# Fitting a nanobody to a helix-and-strand site on a TonB C-terminal domain protein

How do you cover a surface where greasy side chains, acids and bases all sit close together? Burying the nonpolar parts is generally favorable, but any charge or backbone group that loses its water needs a new partner. That is the problem at this site, formed by a helix and neighboring strands of a TonB C-terminal domain-containing protein from Bacteriovoracales.

Target sequence: MKVLALLLLVSCSTFEKRDQARDLQSQMLRALNEKSPEFANCAKEHNLFKELGNDRVRVVLDLDINSKGQVEKFKIDNQQYPRKFVDCMFSVADLIIFPKLEKDQVVELTQPFIFSK

Starting nanobody (VHH): DVQLVESGGGLVQPGGSLRLSCAASGRTDSILLYGWFRQAPGKEREFVVAISWRGTTKDAVSLEGRFTISRDNAKNTVYLQINSLRPEDTAVYYCASSLIYLRGSDSSEEDYLYWGQGTLVTVSS

Predicted complex (target, then binder):
Amino acid sequence: MKVLALLLLVSCSTFEKRDQARDLQSQMLRALNEKSPEFANCAKEHNLFKELGNDRVRVVLDLDINSKGQVEKFKIDNQQYPRKFVDCMFSVADLIIFPKLEKDQVVELTQPFIFSK
Amino acid sequence: DVQLVESGGGLVQPGGSLRLSCAASGRTDSILLYGWFRQAPGKEREFVVAISWRGTTKDAVSLEGRFTISRDNAKNTVYLQINSLRPEDTAVYYCASSLIYLRGSDSSEEDYLYWGQGTLVTVSS
Repeated sequence: MKVLALLLLVSCSTFEKRDQARDLQSQMLRALNEKSPEFANCAKEHNLFKELGNDRVRVVLDLDINSKGQVEKFKIDNQQYPRKFVDCMFSVADLIIFPKLEKDQVVELTQPFIFSK
Repeated sequence: DVQLVESGGGLVQPGGSLRLSCAASGRTDSILLYGWFRQAPGKEREFVVAISWRGTTKDAVSLEGRFTISRDNAKNTVYLQINSLRPEDTAVYYCASSLIYLRGSDSSEEDYLYWGQGTLVTVSS
């Protein structure tokens, strides 16, 4: 009885922690991807396709998210993008409220977006 | 959906070196954190070393810098170089990965969602 109850409790705790980690990943990526229309509008409003001469552009966002759920660092992987496009992308990302974390935790998150004309 | 396969384990003598490989497949362009863990017989699994997608590494202080992680993004493979092998390094070595990276938590196995099957390293004279 005690041994079975102890083993079940340990198994439940471990499973719960991994479920929480998976939920956090999903929430972070969902929060970012819910802004896909706004990110696409940045590409349209600032002539990304014309400036790069491409009908499809892959852009990789690199974010640090602090424990308050705020973007702490924002970077795009290629310095060739128009300044106004980059500023637009940052403004959209900066408005996202990500899940809060434990004190002093920072999440690094990367998300590729493919924009098409 | 990430799959990890470790290889390169075997029998080595004390003072020797060994290089383990971890081949990743599936959603590999979304992997932000790779880690190596090990489990000696009768002991709990322990953190060895990790590397983030930005190339930042962290190793277990108790291992005195003898374990080095590196990666080859073109091959979707991470490596564990083990130097100055000791009998206490005998363990099953596991590769693990995650699609997000929590800084300061890279030594916690709960933050790694994908695990390989392990590869055995035996150090004996």

Numbering runs sequentially along each chain and follows no antibody scheme. All structures and effects described here come from computation, with no experimental measurement.

## 1. p.Arg103Met

The first design puts p.Arg103Met into the nanobody's CDR3, and computed binding goes down. Methionine keeps a long, flexible side chain but gives up the positive charge. Neither the starting design nor this one can be placed reliably on the target, so contacts cannot explain the drop. Arginine stays.

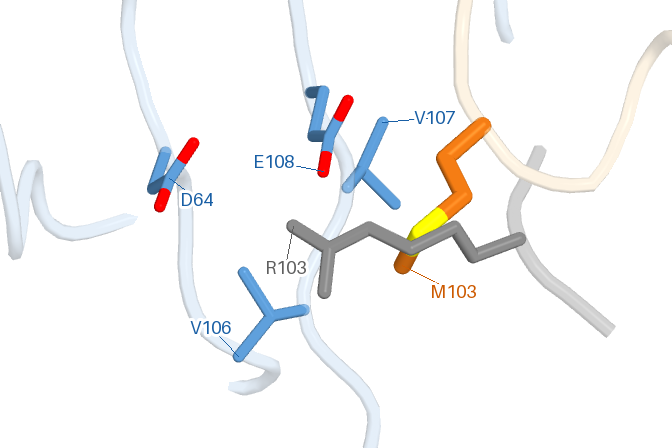
The p.Arg103Met site, with the old side chain in gray, the new one in orange, and target Asp64, Val106, Val107 and Glu108 in blue. Each close-up shows one of several predicted models, with close polar atoms joined by dashes; the text follows the consensus of the predictions, so the two can differ.

## 2. p.Ile100Val

Also in CDR3, p.Ile100Val is predicted to be harmful relative to the start. Valine is branched like isoleucine and one carbon smaller. Less nonpolar surface might matter, but without a dependable model of the complex that is a guess. The mutation is dropped.

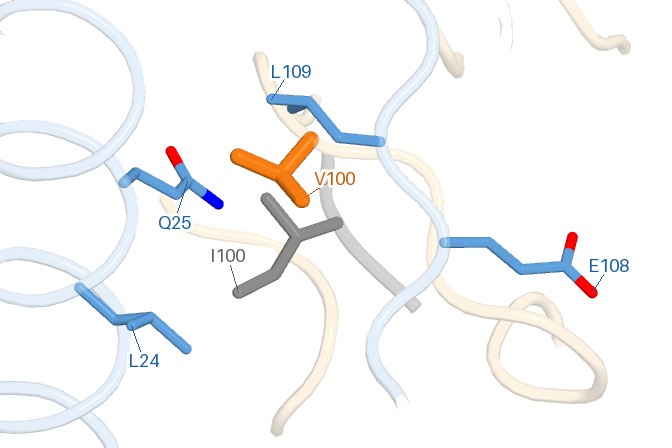
Binder mutation p.Ile100Val with target Leu24, Gln25, Glu108 and Leu109.

## 3. p.Tyr101Thr

With p.Tyr101Thr, computed binding goes down. This CDR3 position keeps a hydroxyl and loses its aromatic ring. The binding mode is still uncertain, so no particular interaction can be blamed, and tyrosine is retained.

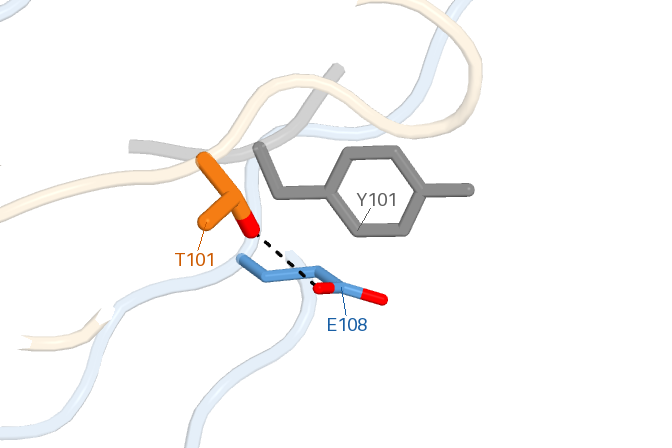
Binder mutation p.Tyr101Thr with target Glu108.

## 4. p.Arg54Gln

In CDR2, p.Arg54Gln is predicted to be damaging. A shorter, neutral amide replaces a positively charged side chain, again with no trustworthy geometry to interpret. The starting sequence remains the best design so far.

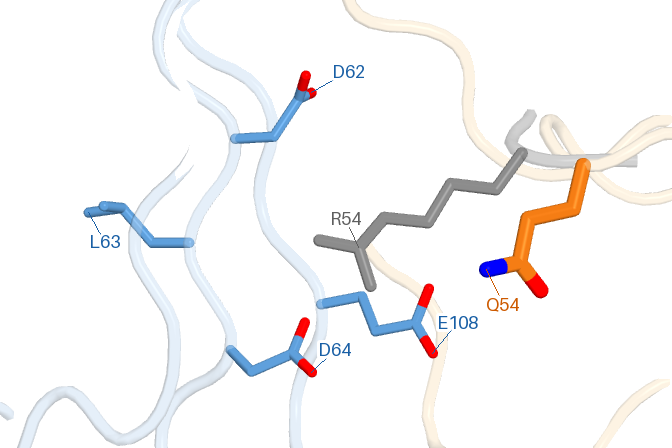
Binder mutation p.Arg54Gln with target Asp62, Leu63, Asp64 and Glu108.

## 5. p.Asp111Trp

Back in CDR3, p.Asp111Trp makes computed binding go up sharply. The nanobody now adopts a well-defined position, with its Trp111 resting against Ala21 and Leu24 of the target helix and its backbone hydrogen bonding to target Gln25.

Aspartate is costly to strip of water, whereas an indole ring offers a broad face to nonpolar side chains. That probably explains why tryptophan suits this patch. The mutation is carried forward.

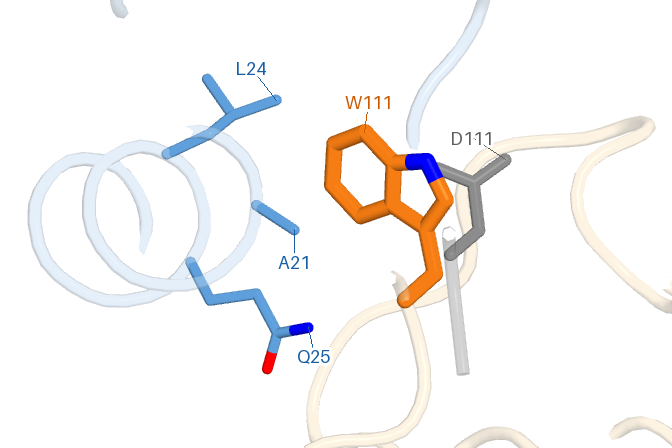
Binder mutation p.Asp111Trp with target Ala21, Leu24 and Gln25.

## 6. p.Ile100Leu

Added to the Trp111 design, p.Ile100Leu is predicted to be tolerated, with essentially no change. Binder Ile100 lies between the target's helix (Gln25, Leu29) and strand (Val107, Leu109). Leucine keeps those neighbors and also reaches target Met28.

The pocket seems to accept either isomer, and the added contact brings no evident benefit. The best design so far keeps isoleucine.

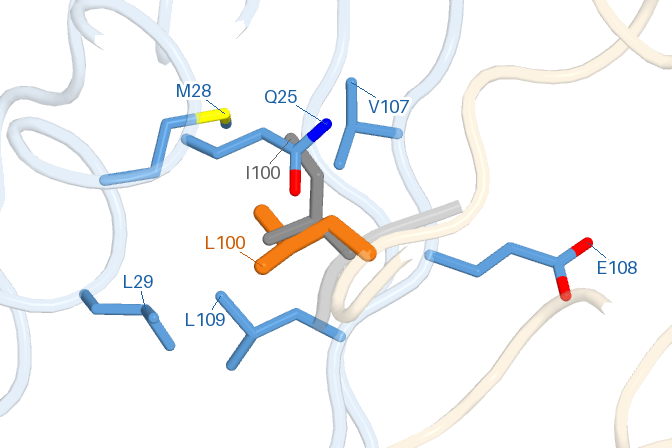
Binder mutation p.Ile100Leu with target Gln25, Met28, Leu29, Val107 and Leu109.

## 7. p.Arg54Asn

The mutation p.Arg54Asn is predicted to be harmful. In the best design so far, binder Arg54 forms salt bridges with target Asp62, Asp64 and Glu108, and also lies against that glutamate. Asparagine makes no lasting contact, presumably because it lacks the reach and charge for this acidic cluster.

Elsewhere, binder Trp53 loses its packing against target Asp62, as does binder Glu110 against target Arg18. The change is discarded.

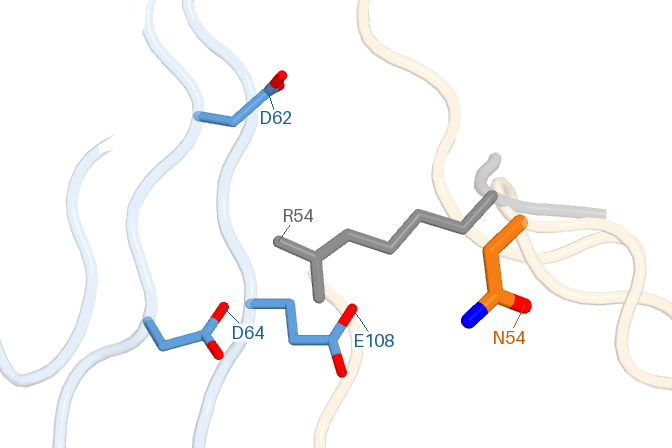
Binder mutation p.Arg54Asn with target Asp62, Asp64 and Glu108.

## 8. p.Arg54Lys

With p.Arg54Lys, computed binding goes down. Lysine preserves the salt bridge to target Glu108 but loses those to Asp62 and Asp64.

Positive charge alone therefore seems insufficient. Arginine's flat guanidinium group can donate hydrogen bonds in several directions across a wider span than lysine's compact amine. That reading also fits the glutamine and asparagine results, and Arg54 stays.

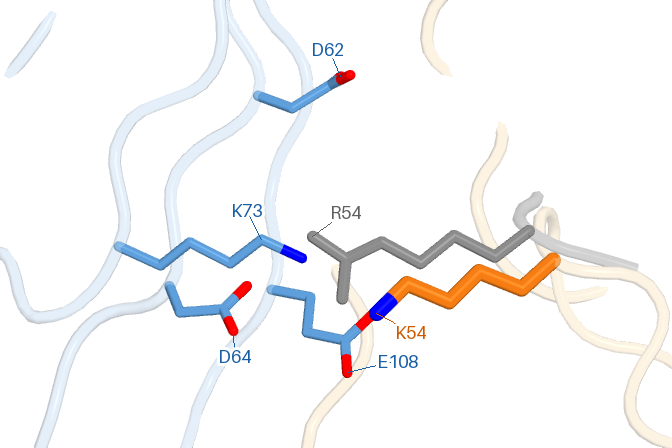
Binder mutation p.Arg54Lys with target Asp62, Asp64, Lys73 and Glu108.

## 9. p.Ile100Lys

The CDR3 mutation p.Ile100Lys is predicted to be severely damaging. Where isoleucine nestles among target Gln25, Leu29, Val107 and Leu109, the lysine design no longer has a reliable placement at all.

The likely cause is the cost of burying a charge in a mostly nonpolar pocket. Together with valine and leucine, this suggests a need for a hydrophobic side chain of sufficient size. Isoleucine is kept.

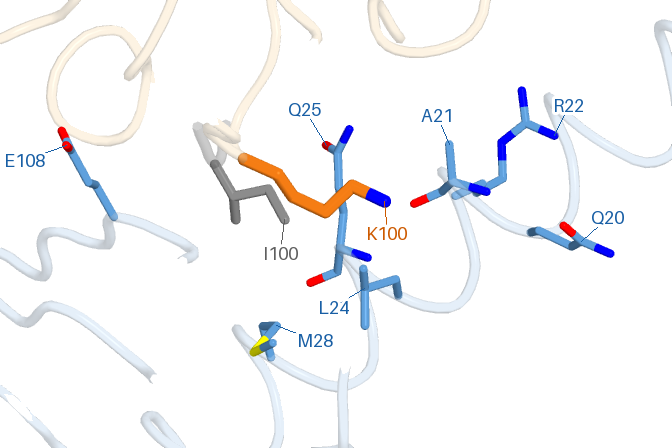
The p.Ile100Lys variant laid onto the earlier design's pose, with target residues including Ala21, Leu24, Gln25, Met28 and Glu108.

## 10. p.Tyr112Glu

With p.Tyr112Glu in CDR3, computed binding goes down steeply. Binder Tyr112 has no persistent contact with the target, yet replacing it leaves the complex poorly defined.

Direct contacts do not explain this. The ring may support the loop's shape, or the new charge may be unwelcome near binder Glu109 and Glu110. Tyrosine stays.

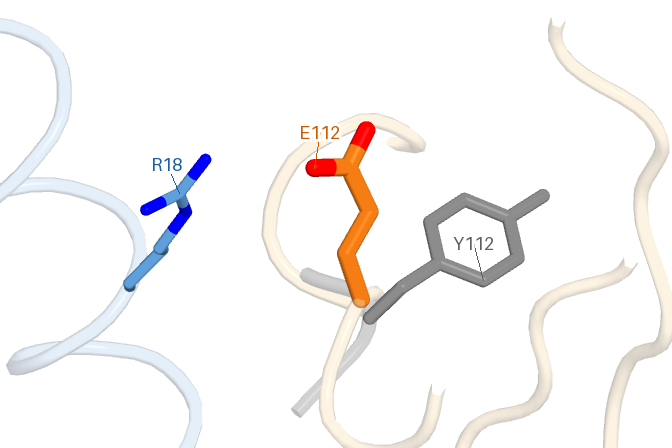
Binder mutation p.Tyr112Glu with target Arg18.

## 11. p.Asp29Phe

In CDR1, p.Asp29Phe is predicted to be advantageous. The binder gives up a salt bridge to target Arg58 and instead lays its new ring against target Pro112. Aromatic rings often pair well with proline, while an exposed salt bridge can be worth little in water.

Other contacts shift too. Binder Arg54 gains a hydrogen bond to the backbone of target Leu63, and the backbone of binder Leu99 gains one to target Gln25. Binder Trp53 loses its packing with target Asp62 and its hydrogen bond to target Glu108. The benefit may thus come partly from resettling the interface. Phe29 joins Trp111 in the best design so far.

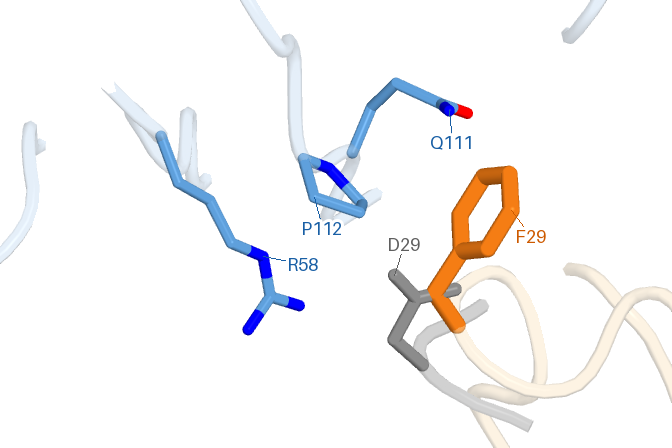
Binder mutation p.Asp29Phe with target Arg58, Gln111 and Pro112.

## 12. p.Glu109Asp

The CDR3 mutation p.Glu109Asp is predicted to be harmless, leaving computed binding about level. Binder Glu109 has no stable partner on the target. With aspartate there, the backbones of binder residues 109 and 112 both hydrogen bond to target Arg18.

Those bonds may simply replace equally good ones to water. The mutation is not adopted.

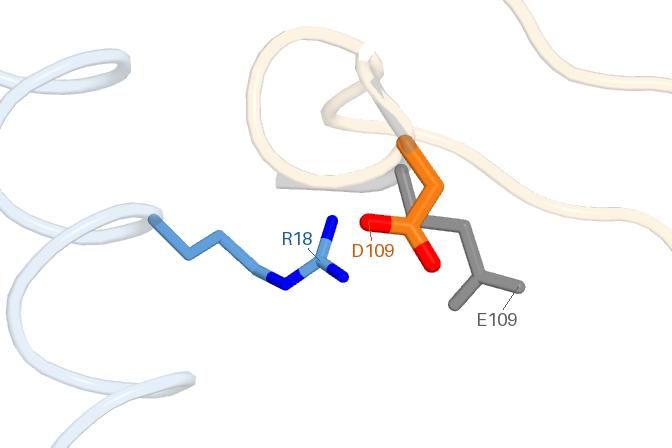
Binder mutation p.Glu109Asp with target Arg18.

## 13. p.Trp111Glu

With p.Trp111Glu, computed binding goes down by a large margin. Binder Trp111 covers target Ala21, Leu24 and Gln25 and makes a backbone hydrogen bond to that glutamine. Glutamate only grazes Ala21 and Gln25, and binder Leu32 also loses its packing against target Thr110.

Both acidic residues seen at this position fare far worse than tryptophan, which supports the idea that this helix face prefers a large nonpolar partner. Trp111 is retained.

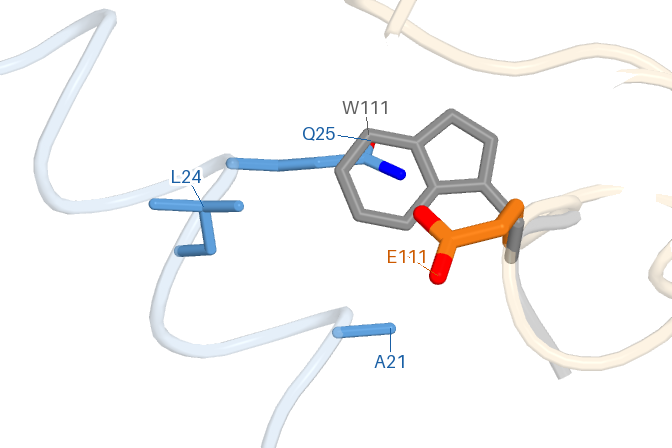
Binder mutation p.Trp111Glu with target Ala21, Leu24 and Gln25.

## 14. p.Glu109Leu

The mutation p.Glu109Leu is predicted to be tolerated, with no clear gain or loss. The original glutamate does not engage the target consistently, and leucine merely brushes target Arg18. Binder Phe29 also loses its contact with target Pro112 at no apparent cost, a reason not to credit that contact alone for the earlier gain.

Binder position 109 appears peripheral, since glutamate, aspartate and leucine all perform similarly. Glutamate stays.

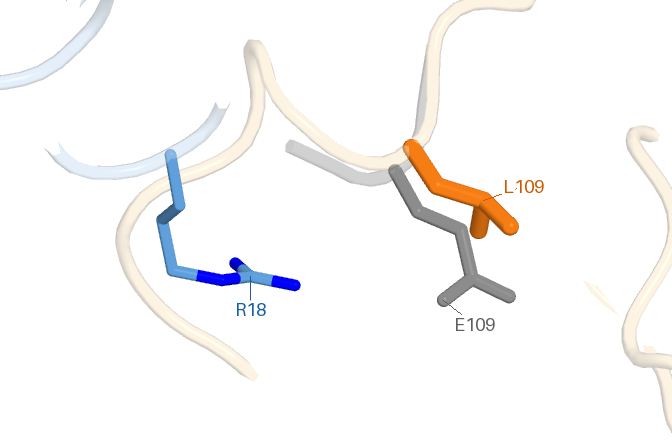
Binder mutation p.Glu109Leu with target Arg18.

## 15. p.Leu32Asn

In CDR1, p.Leu32Asn is predicted to be helpful. Leucine simply leans on target Thr110. Asparagine keeps that contact, adds packing against target Leu109, and hydrogen bonds to both the backbone and side chain of Thr110.

An amide of roughly leucine's shape can donate and accept hydrogen bonds, so it probably satisfies polar groups on this strand that leucine can only cover. The mutation is kept.

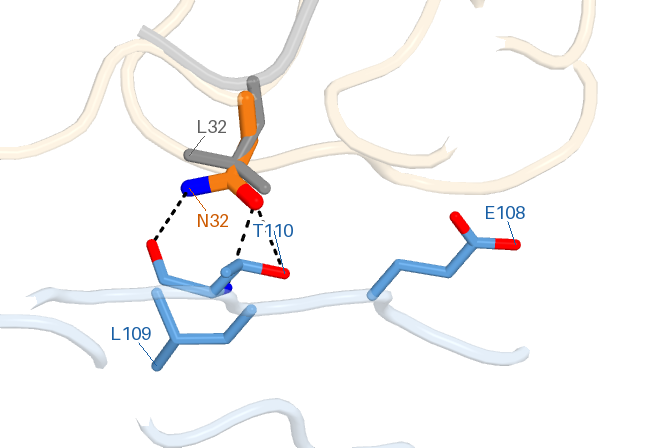
Binder mutation p.Leu32Asn with target Glu108, Leu109 and Thr110.

## The resulting nanobody

The best design overall combines p.Asp29Phe, p.Leu32Asn and p.Asp111Trp. Its computed binding is far above that of the start, and its interface is modelled with confidence.

Final sequence: DVQLVESGGGLVQPGGSLRLSCAASGRTFSINLYGWFRQAPGKEREFVVAISWRGTTKDAVSLEGRFTISRDNAKNTVYLQINSLRPEDTAVYYCASSLIYLRGSDSSEEWYLYWGQGTLVTVSS

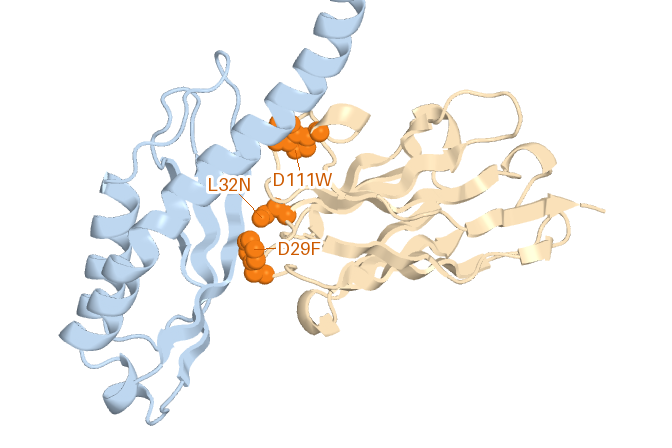
The whole final complex, with the target in pale blue, the binder in pale orange, and side chains that differ from the start as orange spheres.

## What this target wants from a binder

Along the helix, the predictions favor nonpolar bulk from CDR3: tryptophan at binder position 111 over target Ala21 and Leu24, and isoleucine or leucine at binder position 100 in the pocket between helix and strand.

On the strands, they favor well-matched polar groups. Binder Arg54 spans target Asp62, Asp64 and Glu108, and in the final model binder Arg103 also pairs with the latter two. The backbones of binder Tyr101 and Arg103 hydrogen bond to those of target Glu108 and Val106, respectively. In CDR1, asparagine is preferred over leucine at position 32, facing target Thr110, and phenylalanine over aspartate at position 29.

The predictions argue against an acid at binder position 111, lysine or the smaller valine at 100, threonine at 101, and methionine at 103. They also disfavor every replacement tried for binder Arg54, even lysine. Binder position 109 has room for variation, but a lack of contacts does not make a residue free to change: binder Tyr112 has no steady partner on the target, and glutamate there is predicted to be severely damaging.